# Editing an antibody Fv against an EthD domain-containing protein

The target is an EthD domain-containing protein: MPKVLVLYKTPKSAEAFDKHYMTIHVPLAKKIPGLKSYDISRGPVNGPAGPTNIHLVATLVFDSMPALQAGMGSAEGKAAAGDLPNFADGGVDLYIFDTQDV

The starting Fv, with VH and VL each numbered sequentially: VH: EVQLVESGGGLVQPGRSLRLSCTASGFSLDFAWISWVRQAPGKGLEWVAEIRNDKDDIHTEYAESVKGRFTISRDDSKSIVYLQMNSLRTEDTALYYCTRVIFGITPSNSGFYWAMDVWGKGTTVTVSS VL: DIQMTQSPSSVSASVGDRVTITCRASQSVFRFLNWYQQKPGKAPKLLIYAASSLESGVPSRFSGSGSGTDFTLTISSLQPEDFASYFCQQDIGASGTFGGGTKVEME

Backbone model:
């Protein structure tokens, strides 16, 4: 099942980020057609040397690559993507990939 | 080399029908997004219709000016997208382009985009008495 | 529907001039705005996507800026091959609409 992985880097204010993310962005992203699941990291995002410069990891899952493209290309998907500059002032890294069970 | 080639244009009387074809080569049409854009003589670009072939659901959109009269469809086995134009009007006179809409992530890896990256040369439709 | 207002409708300029074209949307299109170049008798060509990203092979004298409702295409030093028509296109939602175009012609 293909995924959109979003790595939000450390923002200027974690409090401001979290407030906008939970109250505005998540409701926008939940409207994306074809979205099968949506989860976010809880607590610090750790690496081998302790906490990283990643504030929050979001994973959005779709049934197929065409469903991902259709969802992201919808009015709802573009509204969610267009909201990123409103809160992600530390930057964001975006990845799209398909998956297979192993 | 990616190409789109339009065909099927011609001279028709008002009220008649015409079917345009857009033949794709150099890429798979199976999951591609294709739009029709028209340009009346001496005028700007007008988006007409778009088809998104998603294996579970075919999504089509139309400009208000053509809704109910035009139908976009595709035959992936032939790599062709069609524009069926019914109840043609003189205002439909234009050069009709087909375009590929690409989806991607910006070079800075920080945003999504959709853009018409491949255009055909167009096929002319003239609707006149 | 989102209205795209492009100005000026035409500009007369000389080689070496700085040319600025503006595009205004009736509501926010975020950064989902593209620019296309069309030379006489030719199909349009993608120039800029996502408001400011240059398509491969586009010279660095072209730049795009803006977000939300107000966008600008700039040609820093006009070259002979830049005399053409330029169109903005919003691509938010399920449909895209174009601005009315700007014809850049030799003075």
């Amino acid at each position: 099942m293909p995924k959109v992985l979003v790595l939000y880097k450390t923002p200027k204010s974690a409090e401001a980020f979290d407030k906008h993310y939970m109250t505005i962005h998540v409701p926008l992203a939940k409207k994306i057609p074809g979205l099968k699941s949506y989860d976010i990291s809880r607590g610090p995002v750790n690496g081998p040397a302790g906490p990283t410069n990643i504030h929050l990891v979001a994973t959005l899952v779709f049934d197929s690559m065409p469903a991902l493209q259709a969802g992201m290309g919808s009015a709802e998907g573009k509204a969610a993507a267009g909201d990123l500059p409103n809160f992600a002032d530390g930057g964001v890294d975006l990845y799209i990939f398909d998956t297979q069970d192993v | 080399e990616v190409q789109l080639v339009e065909s099927g244009g011609g001279l028709v009387q008002p009220g008649r029908s015409l079917r345009l074809s857009c033949t794709a080569s150099g890429f798979s049409l199976d999951f591609a997004w294709i739009s029709w854009v028209r340009q009346a003589p001496g005028k700007g670009l007008e988006w007409v219709a778009e088809i998104r072939n998603d294996k579970d659901d075919i999504h089509t959109e139309y400009a208000e000016s053509v809704k109910g009269r035009f139908t976009i469809s595709r035959d992936d086995s032939k790599s062709i997208v069609y524009l069926q134009m019914n109840s043609l009007r003189t205002e439909d006179t234009a050069l009709y382009y087909c375009t590929r809409v690409i989806f991607g992530i910006t070079p800075s890896n920080s945003g999504f985009y959709w853009a018409m990256d491949v255009w055909g040369k167009g096929t002319t439709v003239t609707v006149s008495s | 529907d989102i209205q795209m207002t492009q100005s000026p409708s035409s500009v007369s300029a000389s080689v070496g001039d700085r040319v600025t074209i503006t595009c205004r949307a009736s509501q926010s299109v975020f950064r989902f705005l593209n620019w296309y170049q069309q030379k006489p008798g030719k199909a349009p060509k993608l120039l800029i996507y996502a408001a400011s990203s240059l398509e491969s092979g586009v010279p660095s004298r072209f730049s795009g800026s803006g977000s939300g409702t107000d966008f600008t295409l700039t040609i820093s030093s006009l070259q002979p091959e830049d005399f053409a028509s330029y169109f903005c296109q919003q691509d938010i939602g399920a449909s895209g609409t174009f601005g009315g175009g700007t014809k850049v012609e030799m003075e």

All structures and outcomes described here are computed predictions, and none has been measured in an experiment.

## Trial 1: VH S108D and VH W114F

Together, VH S108D and W114F are expected to help, and the pair is carried forward. In CDR-H3, the smaller F114 ring keeps tryptophan's contacts with target M72, G73 and K78 and adds Q69, perhaps fitting this helical surface better. VH D108 grazes target D93, where serine had no stable partner, while VH F112 loses target L94 and I96. Neither edit can be credited alone.

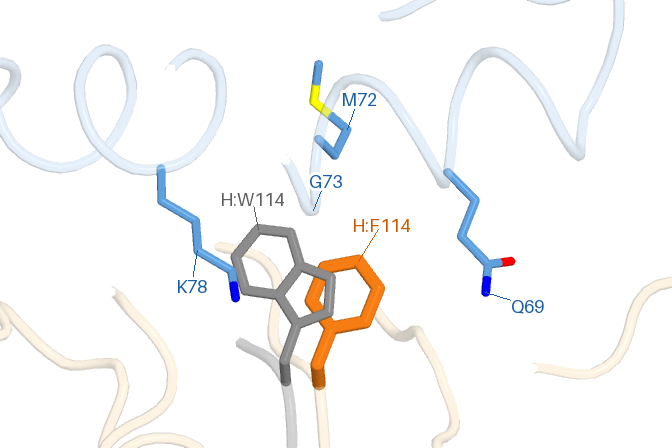
VH W114F, with the old side chain in gray, the new one in orange, and target Q69, M72, G73 and K78 in blue. These views use one predicted model apiece and draw its polar contacts as dashes; the description keeps to bonds found in a majority of the models.

## Trial 2: VH R52W and VL I92N

VH R52W with VL I92N is expected to hurt badly, so the running best stands. In CDR-H2, position 52 trades a faint contact with target G73 for one with A70. In CDR-L3, polar asparagine only brushes target K78, which isoleucine packed against. That loss may matter, although contacts are gained elsewhere and the size of the setback is unexplained.

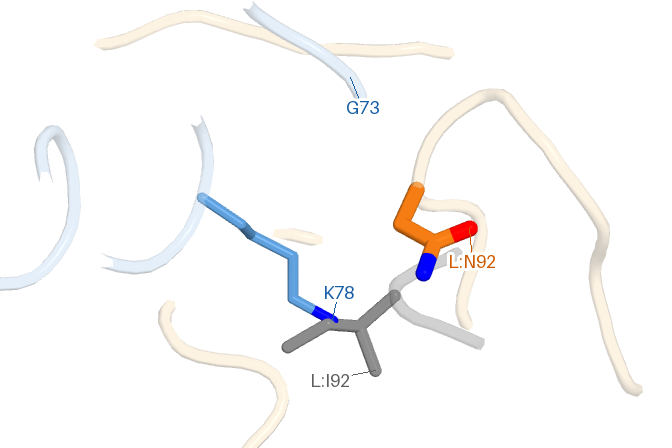
VL I92N near target G73 and K78, with the old binder laid onto the new pose.

## Trial 3: VH I105W and VL F30W

Combining VH I105W and VL F30W is expected to hurt severely, and both are dropped. Beforehand, VH I105 in CDR-H3 rests on target I96, and VL F30 in CDR-L1 on target G82. The variant cannot be placed reliably on the target, so excess bulk is only a possible explanation.

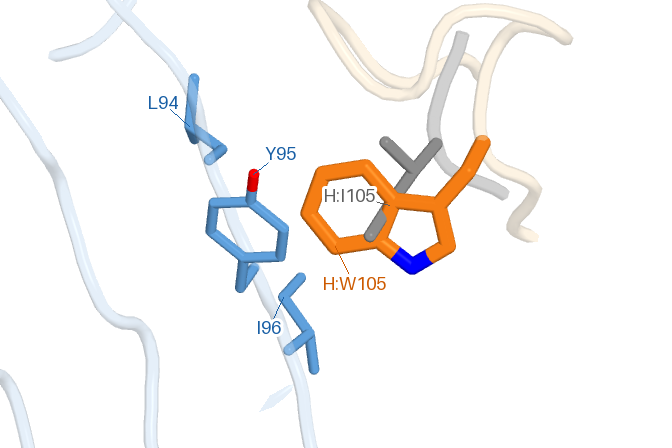
VH I105W near target L94, Y95 and I96, with the variant laid onto the earlier design's pose.

## Trial 4: VH F112Y

On its own, VH F112Y is expected to help, and it joins the running best. This CDR-H3 ring stays against target M72 and A81, gives up packing on K78, and now hydrogen-bonds to the backbone of M72 and G77. Tyrosine differs from phenylalanine only by a hydroxyl, so those bonds probably explain the gain.

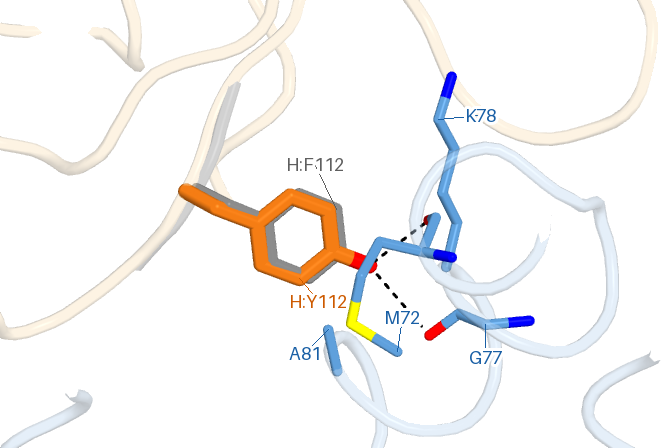
VH F112Y among target M72, G77, K78 and A81.

## Trial 5: VH K55G and VL I92Y

The pairing of VH K55G and VL I92Y is expected to help, and both are kept. In CDR-H2, lysine had no lasting contact, whereas glycine skims target S64 and P66. Neighboring VH D54 gains a backbone-to-backbone hydrogen bond with target A67, possibly because glycine lets the loop settle closer. VL Y92 lies against target K78, as isoleucine did. The two contributions cannot be separated.

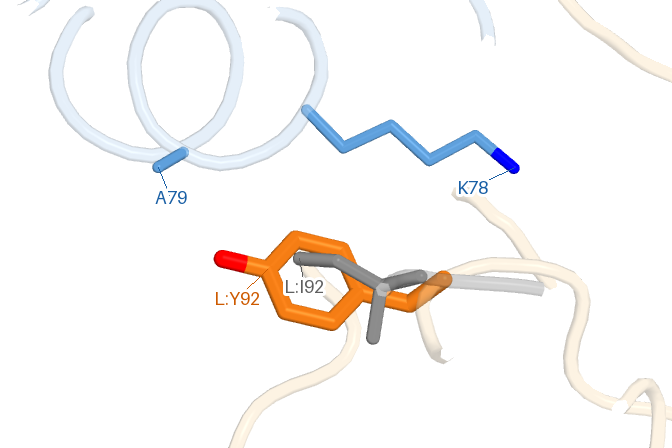
VL I92Y beside target K78 and A79.

## Trial 6: VH S110W and VL Y92L

VH S110W plus VL Y92L is expected to hurt, leaving the running best unchanged. In CDR-H3, serine only grazes target V92 and L94, while tryptophan covers L84, P85, G91 and V92. VL L92 still meets target K78. However, VH R52 loses its hydrogen bond to the target G73 backbone, so added packing may come at a cost elsewhere.

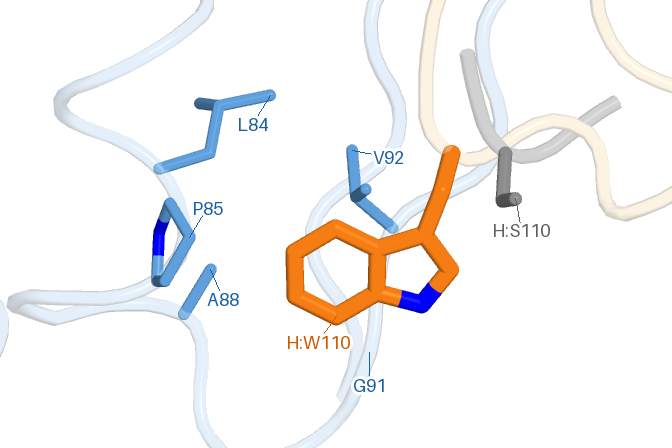
VH S110W with target L84, P85, A88, G91 and V92.

## Trial 7: VH S110Y and VH F114Y

Making both VH S110Y and F114Y is expected to hurt greatly, and neither is kept. VH Y110 firms up the contact with target V92. VH Y114 hydrogen-bonds to the backbone of target Q69 and G73 but stops packing on Q69. Meanwhile, VH W33 loses target A70 and VH F103 loses target M72, suggesting that the tyrosines disturb the surrounding fit.

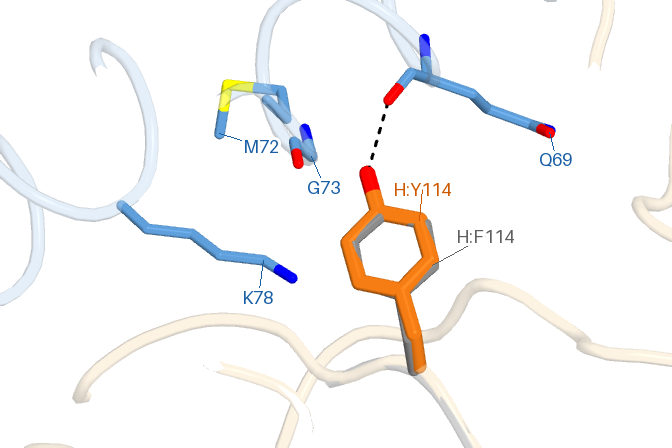
VH F114Y against target Q69, M72, G73 and K78.

## Trial 8: VL F30Y

VL F30Y is expected to make little difference, so phenylalanine stays. Either ring sits against target A81, G82 and P85. The added hydroxyl finds no hydrogen-bond partner on the target, which may explain the contrast with VH F112Y.

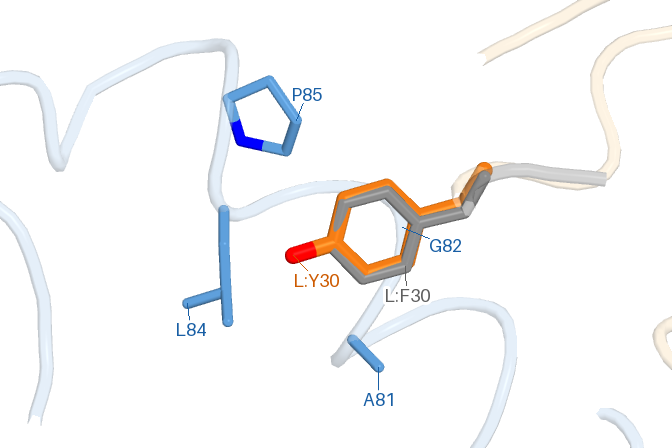
VL F30Y beside target A81, G82, L84 and P85.

## Trial 9: VH G111Y and VL Y92K

VH G111Y and VL Y92K are jointly expected neither to help nor to hurt, and the running best holds. In CDR-H3, glycine skims target L94, and tyrosine adds only glancing contact with A81 and G82. VL K92 scarcely reaches the like-charged target K78, on which tyrosine rested. Both edits may be harmless, or their effects may cancel.

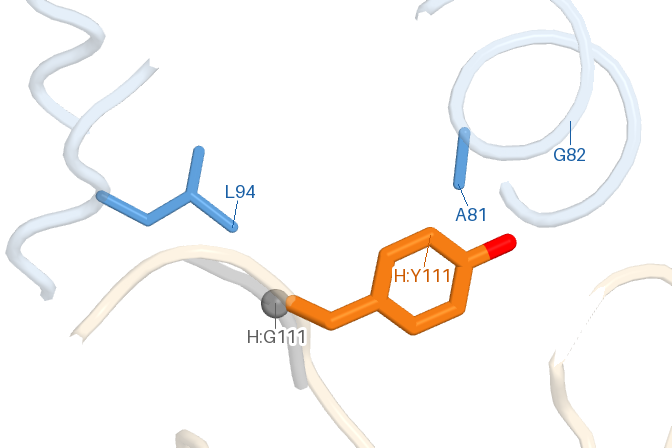
VH G111Y near target A81, G82 and L94.

## Trial 10: VH Y112F and VL Y92I

Restoring starting residues through VH Y112F and VL Y92I is expected to hurt, so both tyrosines remain. VH F112 packs against target M72, K78 and A81 but cannot make the hydroxyl's backbone bonds. VL I92 keeps contact with target K78. This agrees with trial 4, though the VL edit may contribute.

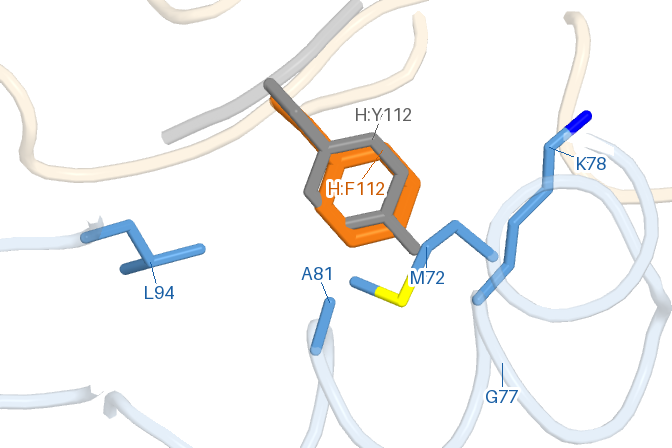
VH Y112F among target M72, G77, K78, A81 and L94.

## Trial 11: VH F114W and VL D91G

VH F114W alongside VL D91G is expected to hurt and is set aside. Tryptophan holds target Q69 and G73 but loses M72 and K78. In CDR-L3, glycine preserves the hydrogen bond from its backbone to target K78, but has no carboxylate to continue aspartate's salt bridge. Either loss could be responsible.

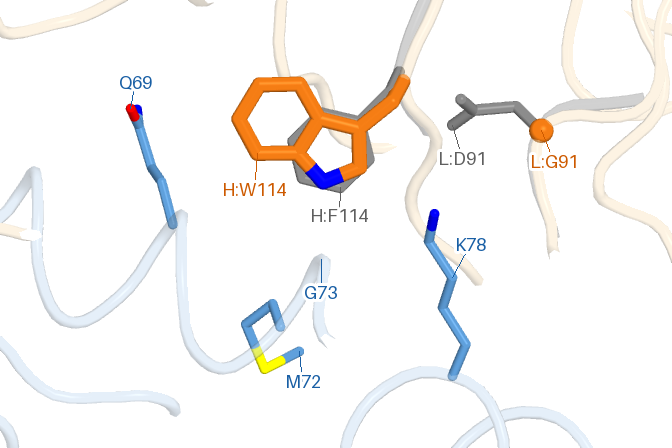
VH F114W and VL D91G with target Q69, M72, G73 and K78.

## Trial 12: VH N109W

The single edit VH N109W is expected to hurt, so asparagine stays. Both residues pair the CDR-H3 backbone with that of target L94, in a strand, but asparagine's side chain also hydrogen-bonds to that backbone. Tryptophan instead leans on target D93 and Y95, and VH R52 loses its bond to target G73. The new packing apparently cannot repay these polar losses.

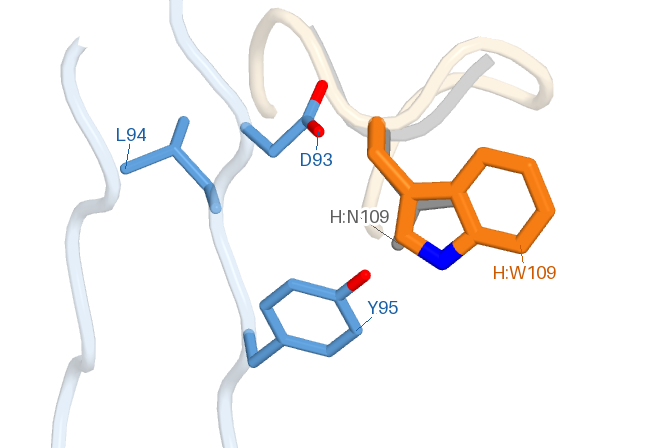
VH N109W alongside target D93, L94 and Y95.

## Trial 13: VH D108N and VL F32Y

Introduced together, VH D108N and VL F32Y are expected to hurt and are discarded. VH 108 grazes target D93 with or without its charge. In CDR-L1, Y32 keeps phenylalanine's contact with target K78 but loses A81. VH N109 also loses its side-chain bond to target L94, a plausible cost given trial 12.

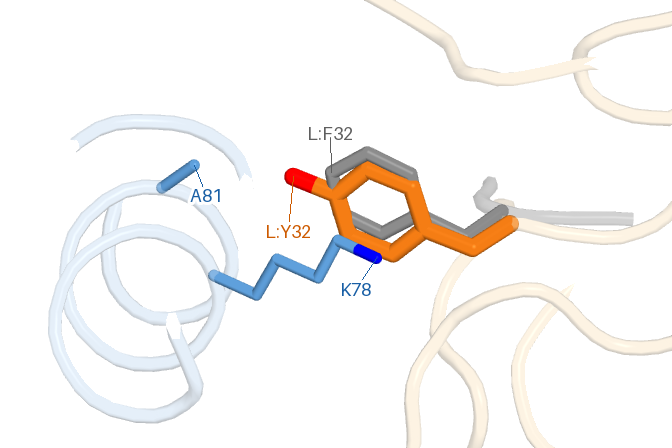
VL F32Y next to target K78 and A81.

## Trial 14: VH I105Y and VH N109Y

VH I105Y with N109Y is expected to hurt, and the running best is retained. VH I105 spans target Y95 and I96, whereas tyrosine holds only I96. VH Y109 mimics the earlier tryptophan, keeping the backbone pairing and resting on target D93 and Y95, but forfeiting the side-chain bond to L94. Again, asparagine seems the better match for this strand.

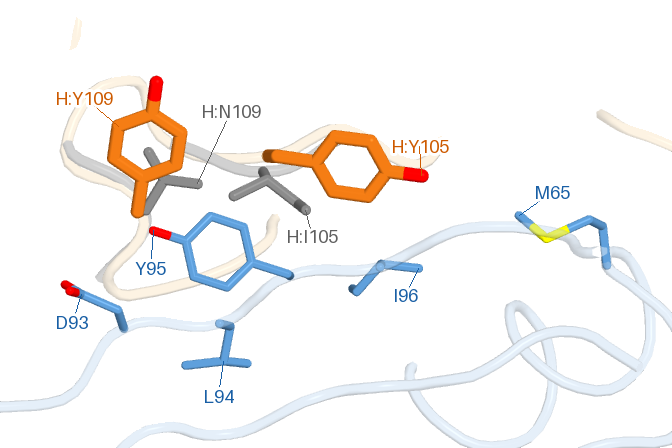
VH N109Y and I105Y with target M65, D93, L94, Y95 and I96.

## Trial 15: VL F32Q and VL D91E

The edits VL F32Q and D91E are expected to hurt as a pair, and neither is adopted. Glutamine makes no lasting contact where phenylalanine covered target K78 and A81. Glutamate retains the backbone hydrogen bond to target K78 but loses the salt bridge despite its charge. Its extra length, or the missing ring nearby, may spoil the geometry.

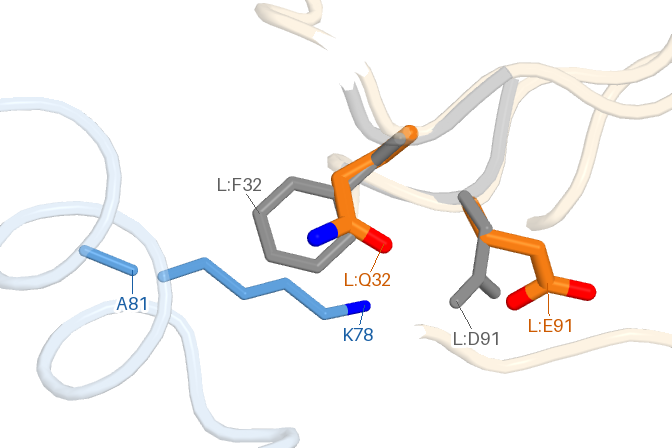
VL D91E and F32Q near target K78 and A81.

## The resulting design

The overall best comes from trial 5. It carries VH K55G, S108D, F112Y and W114F with VL I92Y, which together are expected to help greatly relative to the start, and its interface is predicted with confidence.

Its sequence: VH: EVQLVESGGGLVQPGRSLRLSCTASGFSLDFAWISWVRQAPGKGLEWVAEIRNDGDDIHTEYAESVKGRFTISRDDSKSIVYLQMNSLRTEDTALYYCTRVIFGITPDNSGYYFAMDVWGKGTTVTVSS VL: DIQMTQSPSSVSASVGDRVTITCRASQSVFRFLNWYQQKPGKAPKLLIYAASSLESGVPSRFSGSGSGTDFTLTISSLQPEDFASYFCQQDYGASGTFGGGTKVEME

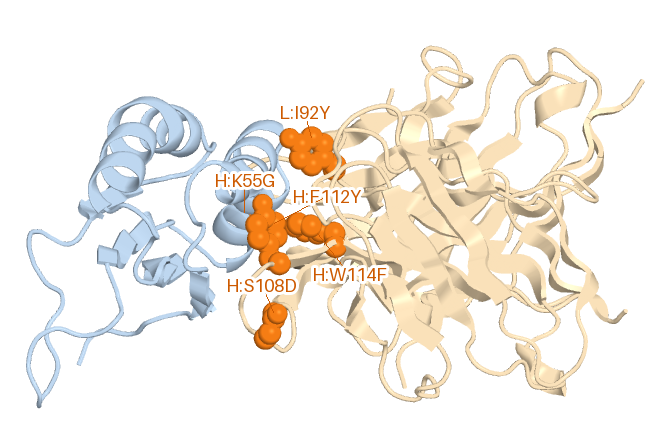
The whole final complex, with the target in pale blue, the binder in pale orange, and side chains that differ from the start as orange spheres.

## What this target wants from a binder

On the target's helices, the predictions favor aromatic rings: VH F31, W33, F103 and F114 along target P66 to G73, and VL F30 and F32 along target K78 to P85. The clearest single gain is tyrosine at VH 112, whose hydroxyl reaches the target backbone. VH R52 and D54 also bond to that backbone, with glycine following at VH 55.

Around target K78, the favored design has aspartate at VL 91 for the salt bridge and tyrosine at VL 92 for packing, though neither is tested alone. Along target L94 to I96, the predictions favor asparagine at VH 109 and, less certainly, isoleucine at VH 105.

They disfavor trading the VH 109 amide for a ring, as well as combinations that enlarge VH 52, 105, 110 or 114, or replace VL F32 or D91. Extra bulk or hydrogen bonds appear to offer little when they disturb the contacts already in place.